Client: The target is an RNA-binding protein from Bacteroidota: MRRSNTQSLSEVLKQYIEENRMERKLKEVDIVQGWENLLGKTIARYTRNIYIRNRILYVEITSAVVKNELFLMREEICRRINENAGDEMITRIVFK

The starting nanobody, numbered sequentially, is: QVQLQESGGGLVQAGGSLRLSCAASGSISSFNILGWYRQAPGKQRELVAVILNGLISYADSVKGRFTISRDNAKNTVYLQMDSLRPEDTAVYYCNAKDFASREYDYWGQGTQVTVSS

Predicted starting complex, target first:
């Protein structure tokens, strides 16, 4: 049915899906690595963990005072992250 | 220990403009957060504008009318207030936060802004 020189529709779709999944993963890594550049060294020092899951950015901050200040800025931080990525990578931020 | 002093408040007609200044006794370049808050009589203090690193955020009620800026060489934070409305009447406070300092949170004495209709 299929020949070595001809791709099936299934093979094309699978390749497309994998390329898009990898592109999103690379953008997610860029967001996490760019946290210090976005918010500065002091805030980065208080950040214990940062990751994206299901389009939510989870950030663990070791200072309650710093956490409260970031919470007030959360919408602007989220907007800037998506602008820098050129895509709506996250829909909101959760501070832990 | 850094001290903050606001100036530039006063009485202005609706639709007018004012520029508030906040002079710091020390360098403002080391602060993590610089901002302006306001408090009307009988109301809670509310955020007006804030600078965090390179990010600037405004309260919805002042977007497009107010502009926060800083001049590190003069150790001064500014709030340009245009198209003023009577509901902007309040005491305006300058605020600076340094997460590395024992005195984390610094506030000015406030300057009165009164907008008459």
């Amino acid at each position: 049915m299929r020949r070595s020189n001809t791709q099936s529709l299934s093979e094309v779709l699978k390749q497309y899906i994998e390329e898009n999944r990898m592109e999103r993963k690379l953008k997610e890594v860029d967001i996490v690595q760019g946290w210090e550049n976005l918010l500065g060294k002091t805030i980065a020092r208080y950040t214990r963990n940062i990751y994206i899951r299901n389009r939510i950015l989870y950030v663990e901050i070791t200072s309650a005072v710093v956490k409260n200040e970031l919470f007030l800025m959360r919408e602007e931080i989220c907007r800037r992250i998506n602008e820098n990525a050129g895509d709506e990578m996250i829909t909101r931020i959760v501070f832990k | 220990q850094v001290q903050l002093q606001e100036s530039g408040g006063g009485l202005v007609q609706a639709g007018g403009s004012l520029r508030l200044s906040c002079a710091a006794s020390g360098s403002i370049s080391s602060f993590n957060i610089l901002g302006w808050y306001r408090q009307a009589p009988g109301k809670q203090r509310e955020l007006v504008a804030v600078i965090l690193n390179g990010l600037i955020s405004y309260a919805d009620s002042v977007k497009g009318r107010f502009t926060i800026s800083r001049d590190n060489a003069k150790n001064t934070v500014y709030l340009q207030m245009d198209s003023l409305r009577p509901e902007d009447t309040a005491v305006y406070y300058c605020n600076a936060k340094d997460f590395a300092s024992r005195e984390y949170d610094y506030w000015g004495q406030g300057t009165q802004v009164t907008v008459s209709s």

Consultant: All structures and binding outcomes here are predictions, with no affinity measurements behind them.

Client: What does the first candidate, K97R/F99W, do? In the binder's CDR3, K97 forms a salt bridge with target E69, while F99 contacts target I43, V66 and E69 and hydrogen-bonds through its backbone to Y46.

Consultant: Predicted affinity falls sharply, and no reliable binding arrangement emerges. Both side chains grow beside E69, so crowding is possible, but neither substitution can be singled out.

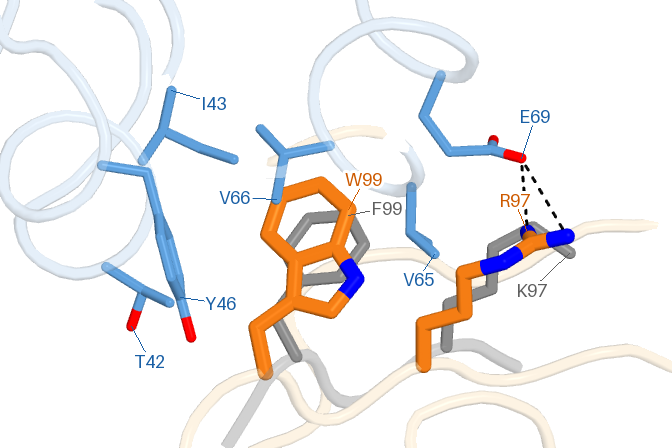
K97R/F99W near target I43, Y46, V66 and E69, with old side chains gray, new ones orange and target residues blue. These views use one predicted model apiece and draw its polar contacts as dashes; the description keeps to bonds found in a majority of the models.

Client: What about L52M/K97R? Besides the salt-bridging lysine, it changes CDR2's L52, which rests against target L39, I43 and M73.

Consultant: The modelled interface deteriorates badly, again with no dependable pose. K97R is common to both candidates, suggesting that arginine fits poorly despite keeping the charge.

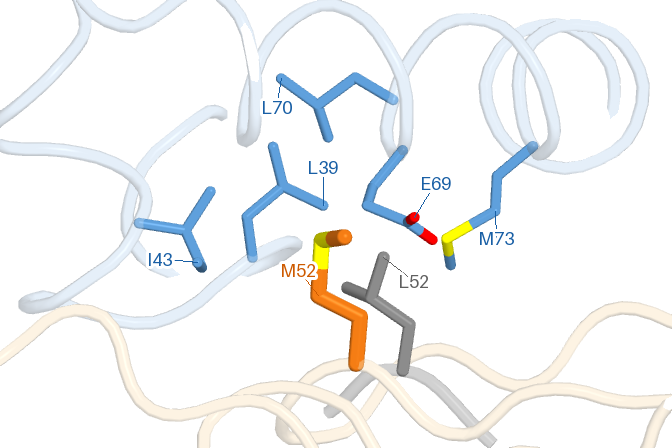
L52M among target L39, I43 and M73.

Client: N32L/F99S replaces that phenylalanine and CDR1's N32, which hydrogen-bonds to target T42. How does it fare?

Consultant: Predicted affinity drops steeply, and the binder's placement is uncertain. Leucine cannot make that side-chain hydrogen bond, and serine probably leaves a hydrophobic patch uncovered.

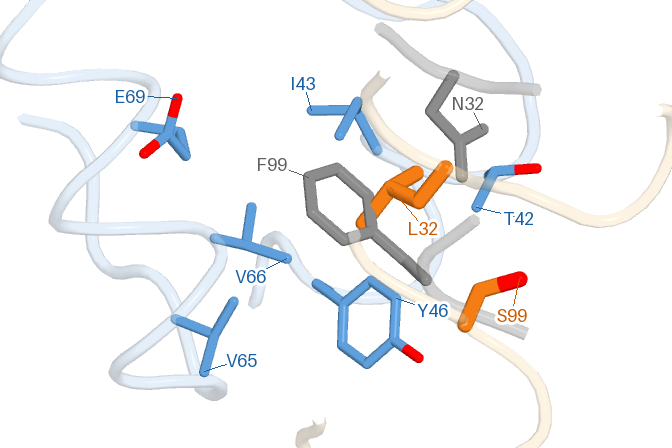
N32L/F99S near target T42, I43 and V66.

Client: And I33V/N53A? CDR1's I33 touches target E69, while CDR2's N53 contacts target L39 and hydrogen-bonds to the backbone of N37 and L38.

Consultant: The modelled interface improves, making this the running best. V33 and A53 retain the E69 and L39 contacts, though the hydrogen bonds go. Binder L52 shifts from target L39 and I43 toward E69 and L70, and binder L55 reaches I77. Smaller side chains may let the loops settle differently.

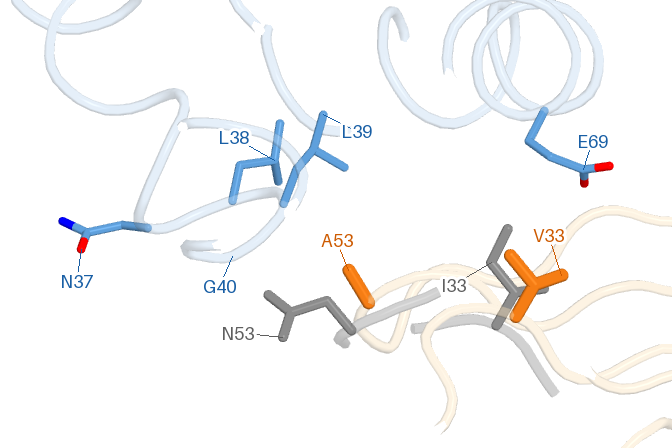
I33V/N53A near target N37, L38, L39 and E69.

Client: Building on that, what does F99W/A100G do? F99 now also touches target T42 and V65, while A100 has no steady partner.

Consultant: Predicted affinity rises, and both substitutions carry forward. W99 lies against target I43, Y46, V66 and E69, the backbones of W99 and G100 hydrogen-bond to target R45, and binder E103 engages Y46. Glycine's flexibility may help seat the larger ring. Tryptophan is evidently acceptable here, adding to the suspicion of K97R.

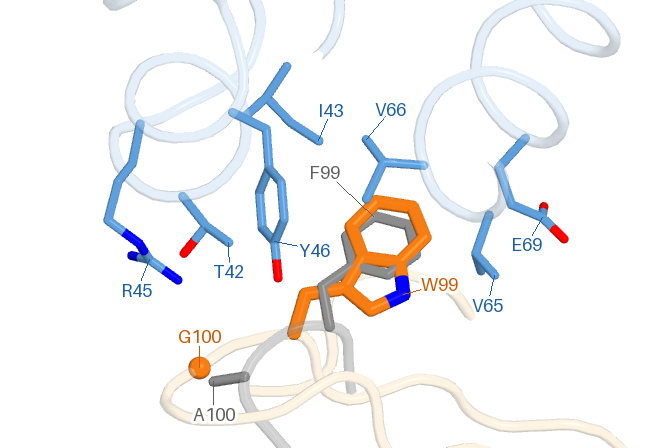
F99W/A100G near target I43, R45, Y46 and V66.

Client: How about I56V/E103N? Binder I56 only grazes target M73 and E76, while CDR3's E103 rests on target Y46 and hydrogen-bonds to it and S63.

Consultant: There is a large fall in predicted affinity. V56 stays peripheral, N103 loses both hydrogen bonds, and W99 loses its bond to R45. Asparagine may be too short to hold this edge.

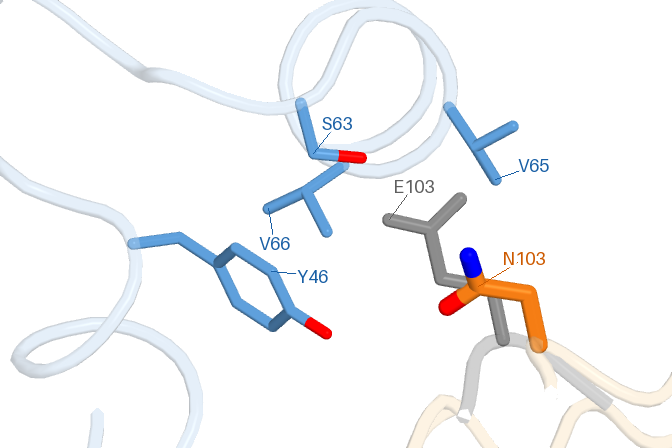
E103N near target Y46 and S63.

Client: L55F/G100S alters CDR2's L55, against target I77 and R80, and the glycine bonded to R45. What happens?

Consultant: The modelled interface deteriorates. F55 touches more of the target, adding L38, L39, M73 and E76, but CDR3 loses its bonds to R45 and E103's hold on Y46. Serine may disfavor the backbone shape that glycine permits.

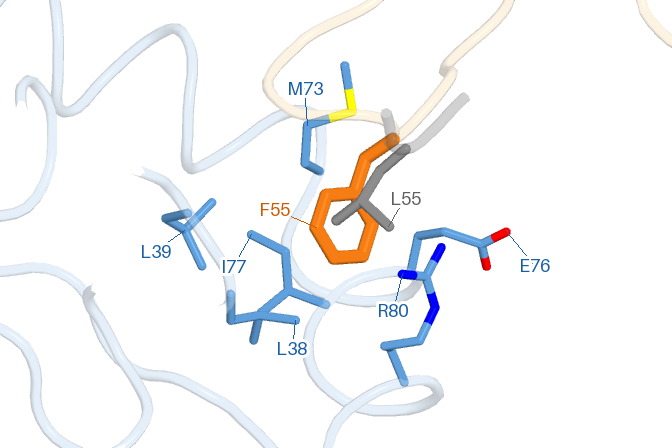
L55F near target L38, M73, I77 and R80.

Client: What of L52M/S57L? L52 now contacts target E69, L70 and M73, and CDR2's S57 also touches M73.

Consultant: Predicted affinity falls a long way. M52 trades E69 for I43, L57 stays on M73, and CDR3's bonds to R45 vanish. A change in CDR2 packing may be unsettling the other loop.

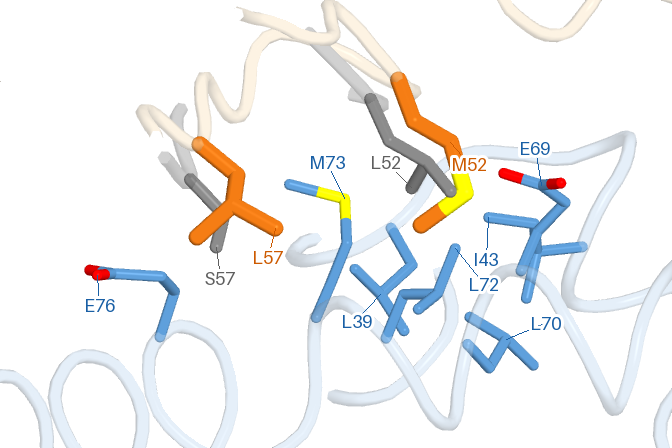
L52M/S57L near target I43, L70 and M73.

Client: And V33I/L52M, changing that leucine while restoring isoleucine where valine touches target E69?

Consultant: The modelled interface deteriorates severely, leaving no trustworthy pose. Both residues border E69, so their replacements may compete for room.

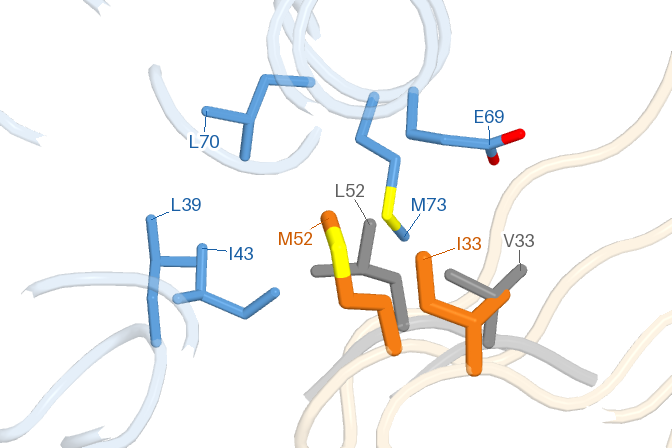
V33I/L52M near target E69, L70 and M73.

Client: L55G/E103H changes the leucine on target I77 and R80 and the glutamate bonded to Y46 and S63. What is predicted?

Consultant: A steep fall in predicted affinity, without a credible bound structure. Glycine offers no side chain for packing and histidine lacks the carboxylate, so two separate footholds may weaken together.

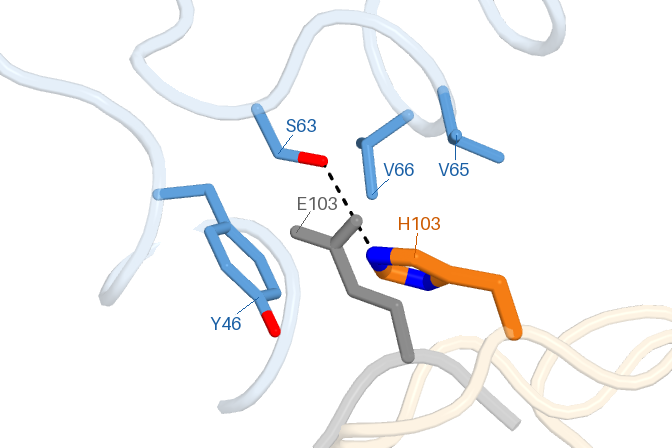
E103H near target Y46, S63 and V65.

Client: What about L52M/E103Y, with L52 again starting on target E69, L70 and M73, and E103 on Y46 and S63?

Consultant: Predicted affinity falls. M52 adds I43, and Y103 contacts Y46 and V65 and keeps the S63 bond, but the R45 bonds disappear. Every candidate with M52 has lost ground, hinting that branched leucine fits better, though methionine never comes alone.

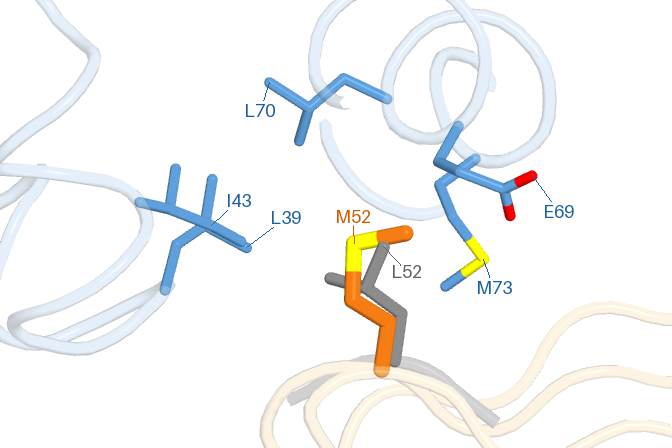
L52M near target I43, E69, L70 and M73.

Client: A53K/W99F replaces the alanine on target L39 and the tryptophan on I43, Y46, V66 and E69. How does that go?

Consultant: The modelled interface deteriorates greatly. K53 touches L39 and G40, while F99 bonds to Y46 through its backbone but no longer packs against it. The R45 bonds go too. The smaller ring may seat CDR3 less well, although lysine could share the blame.

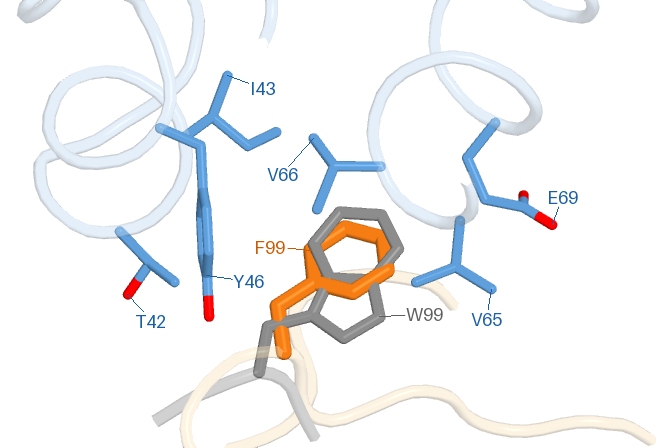
W99F near target I43, Y46, V66 and E69.

Client: And L55I/S57K? L55 lies against target I77 and R80, and S57 against M73.

Consultant: Predicted affinity rises, giving a new running best. I55 keeps those contacts and adds L38, M73 and E76. K57 runs along target L72 and M73 and forms a salt bridge with E76. Lysine plausibly suits this spot because its carbon chain covers hydrophobic surface while its tip meets an acid, but the two contributions cannot be separated.

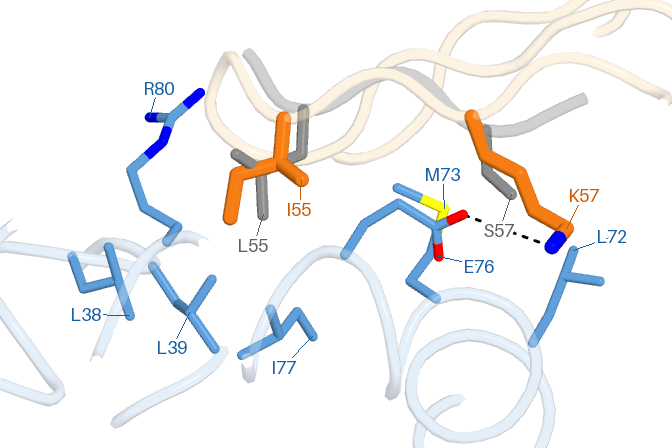
L55I/S57K near target L38, L72, M73, E76 and I77.

Client: From there, what does A53M/G54Y do? A53 contacts target L39, and neighboring G54 just brushes target R80.

Consultant: The modelled interface deteriorates. M53 adds G40 and Y54's backbone bonds to R80, but binder L52 leaves L70 and K97 loses its salt bridge with E69. Bulk in this turn may displace the central contacts.

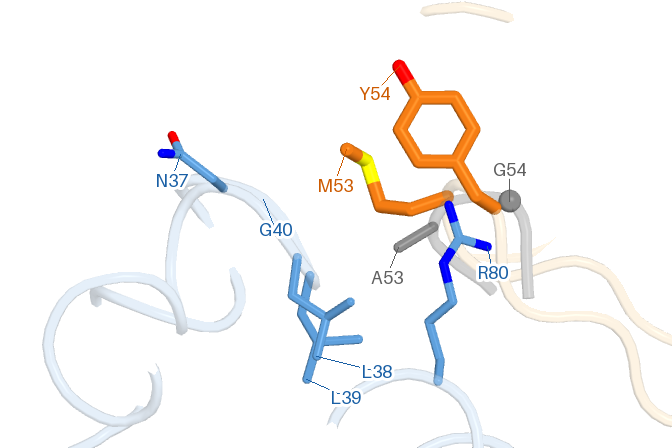
A53M/G54Y near target L39, G40 and R80.

Client: What about V33I/I56T? V33 touches target E69, and I56 is at the fringe of M73 and E76.

Consultant: Predicted affinity declines. The new residues have the same partners, yet K97's salt bridge goes, as do contacts with target L70 and L72. Isoleucine might crowd E69, but the direct contacts leave the result unexplained.

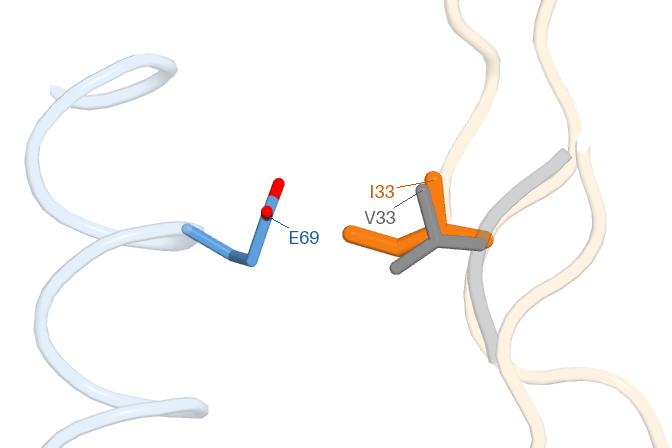
V33I beside target E69.

Client: I55L/K57T changes the isoleucine spanning target L38, M73, E76, I77 and R80, and the lysine paired with E76. What follows?

Consultant: The modelled interface deteriorates. L55 retains only E76 and I77, and T57 only M73. Reduced coverage and the missing salt bridge are the likely causes.

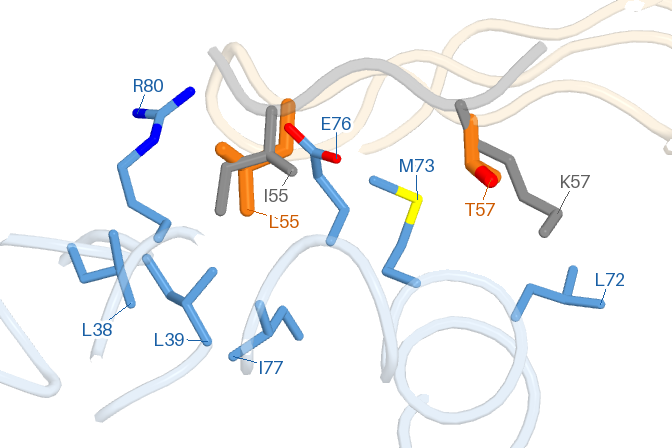
I55L/K57T near target M73, E76 and I77.

Client: And I56L/E103P? I56 skims target M73 and E76, while E103 now bonds to S63 and rests on V65.

Consultant: Predicted affinity drops. L56 remains marginal, P103 finds no steady partner, and both the K97 salt bridge and G100's bond to R45 are lost. Proline cannot replace glutamate's hydrogen bond and may also distort CDR3.

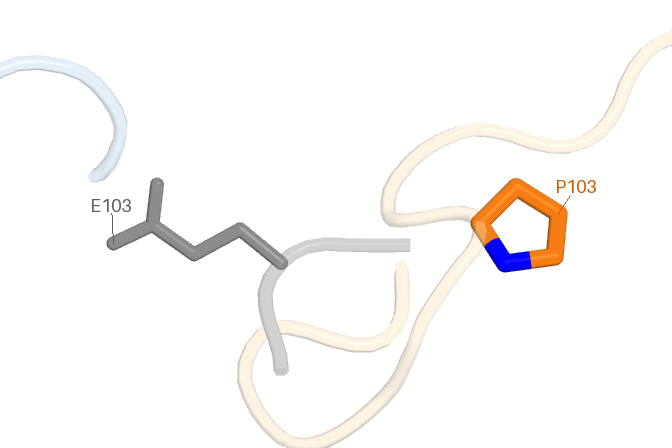
E103P, with the old binder laid onto the new pose and no target residue close enough to draw.

Client: How does G54E/G100E fare? G54 lightly touches target R80, and G100's backbone bonds to target R45.

Consultant: The modelled interface deteriorates, although E54 and E100 form salt bridges with R80 and R45 respectively. K97's bridge to E69 disappears, along with binder contacts to T42 from N32 and to L70 from L52. Exposed charge pairs probably do not repay the lost central contacts and glycine flexibility.

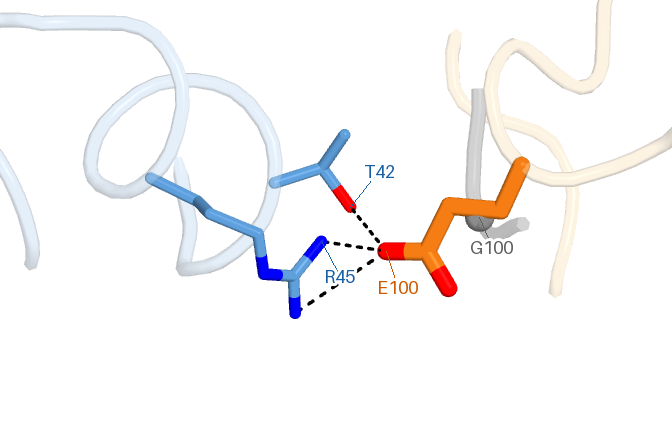
G100E near target T42 and R45.

Client: Which design is best overall?

Consultant: The one carrying I33V/N53A/L55I/S57K/F99W/A100G. Its interface is modelled with confidence, and its predicted affinity is far above the starting design's.

Its sequence is: QVQLQESGGGLVQAGGSLRLSCAASGSISSFNVLGWYRQAPGKQRELVAVILAGIIKYADSVKGRFTISRDNAKNTVYLQMDSLRPEDTAVYYCNAKDWGSREYDYWGQGTQVTVSS

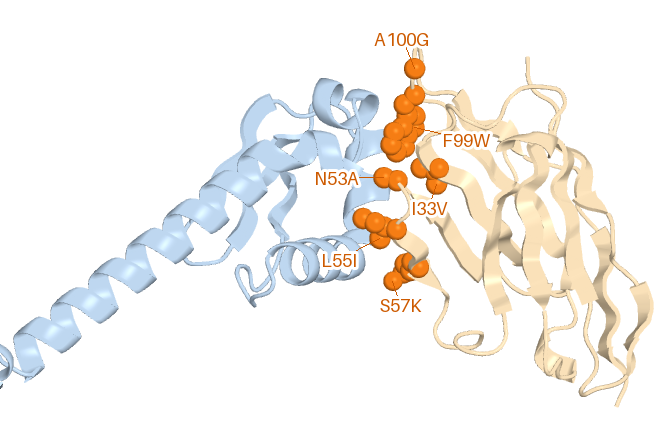
The whole final complex, with the target pale blue, the binder pale orange and side chains differing from the start as orange spheres.

Client: What does this target want from a binder?

Consultant: The predictions favor hydrophobic coverage of its helices, supported by well-placed charges. In CDR2, that means branched side chains: L52 against target I43, L70 and M73, and I55 against L38, M73 and I77. In CDR3, it means a large aromatic, W99, over target I43, Y46 and V66, with flexible G100 allowing backbone bonds to R45. Binder lysines at 97 and 57 pair with target E69 and E76, and binder E103 bonds to S63. Small V33 and A53 are favored, with G54 retained and N32 against target T42.

Substitutions always come in pairs here, so individual preferences are inferences. Still, the predictions argue against methionine at binder position 52, arginine at 97, bulk at 53 and 54, and replacing G100 or E103. They also disfavor gaining peripheral contacts at the expense of the E69 salt bridge or the backbone bonds to R45.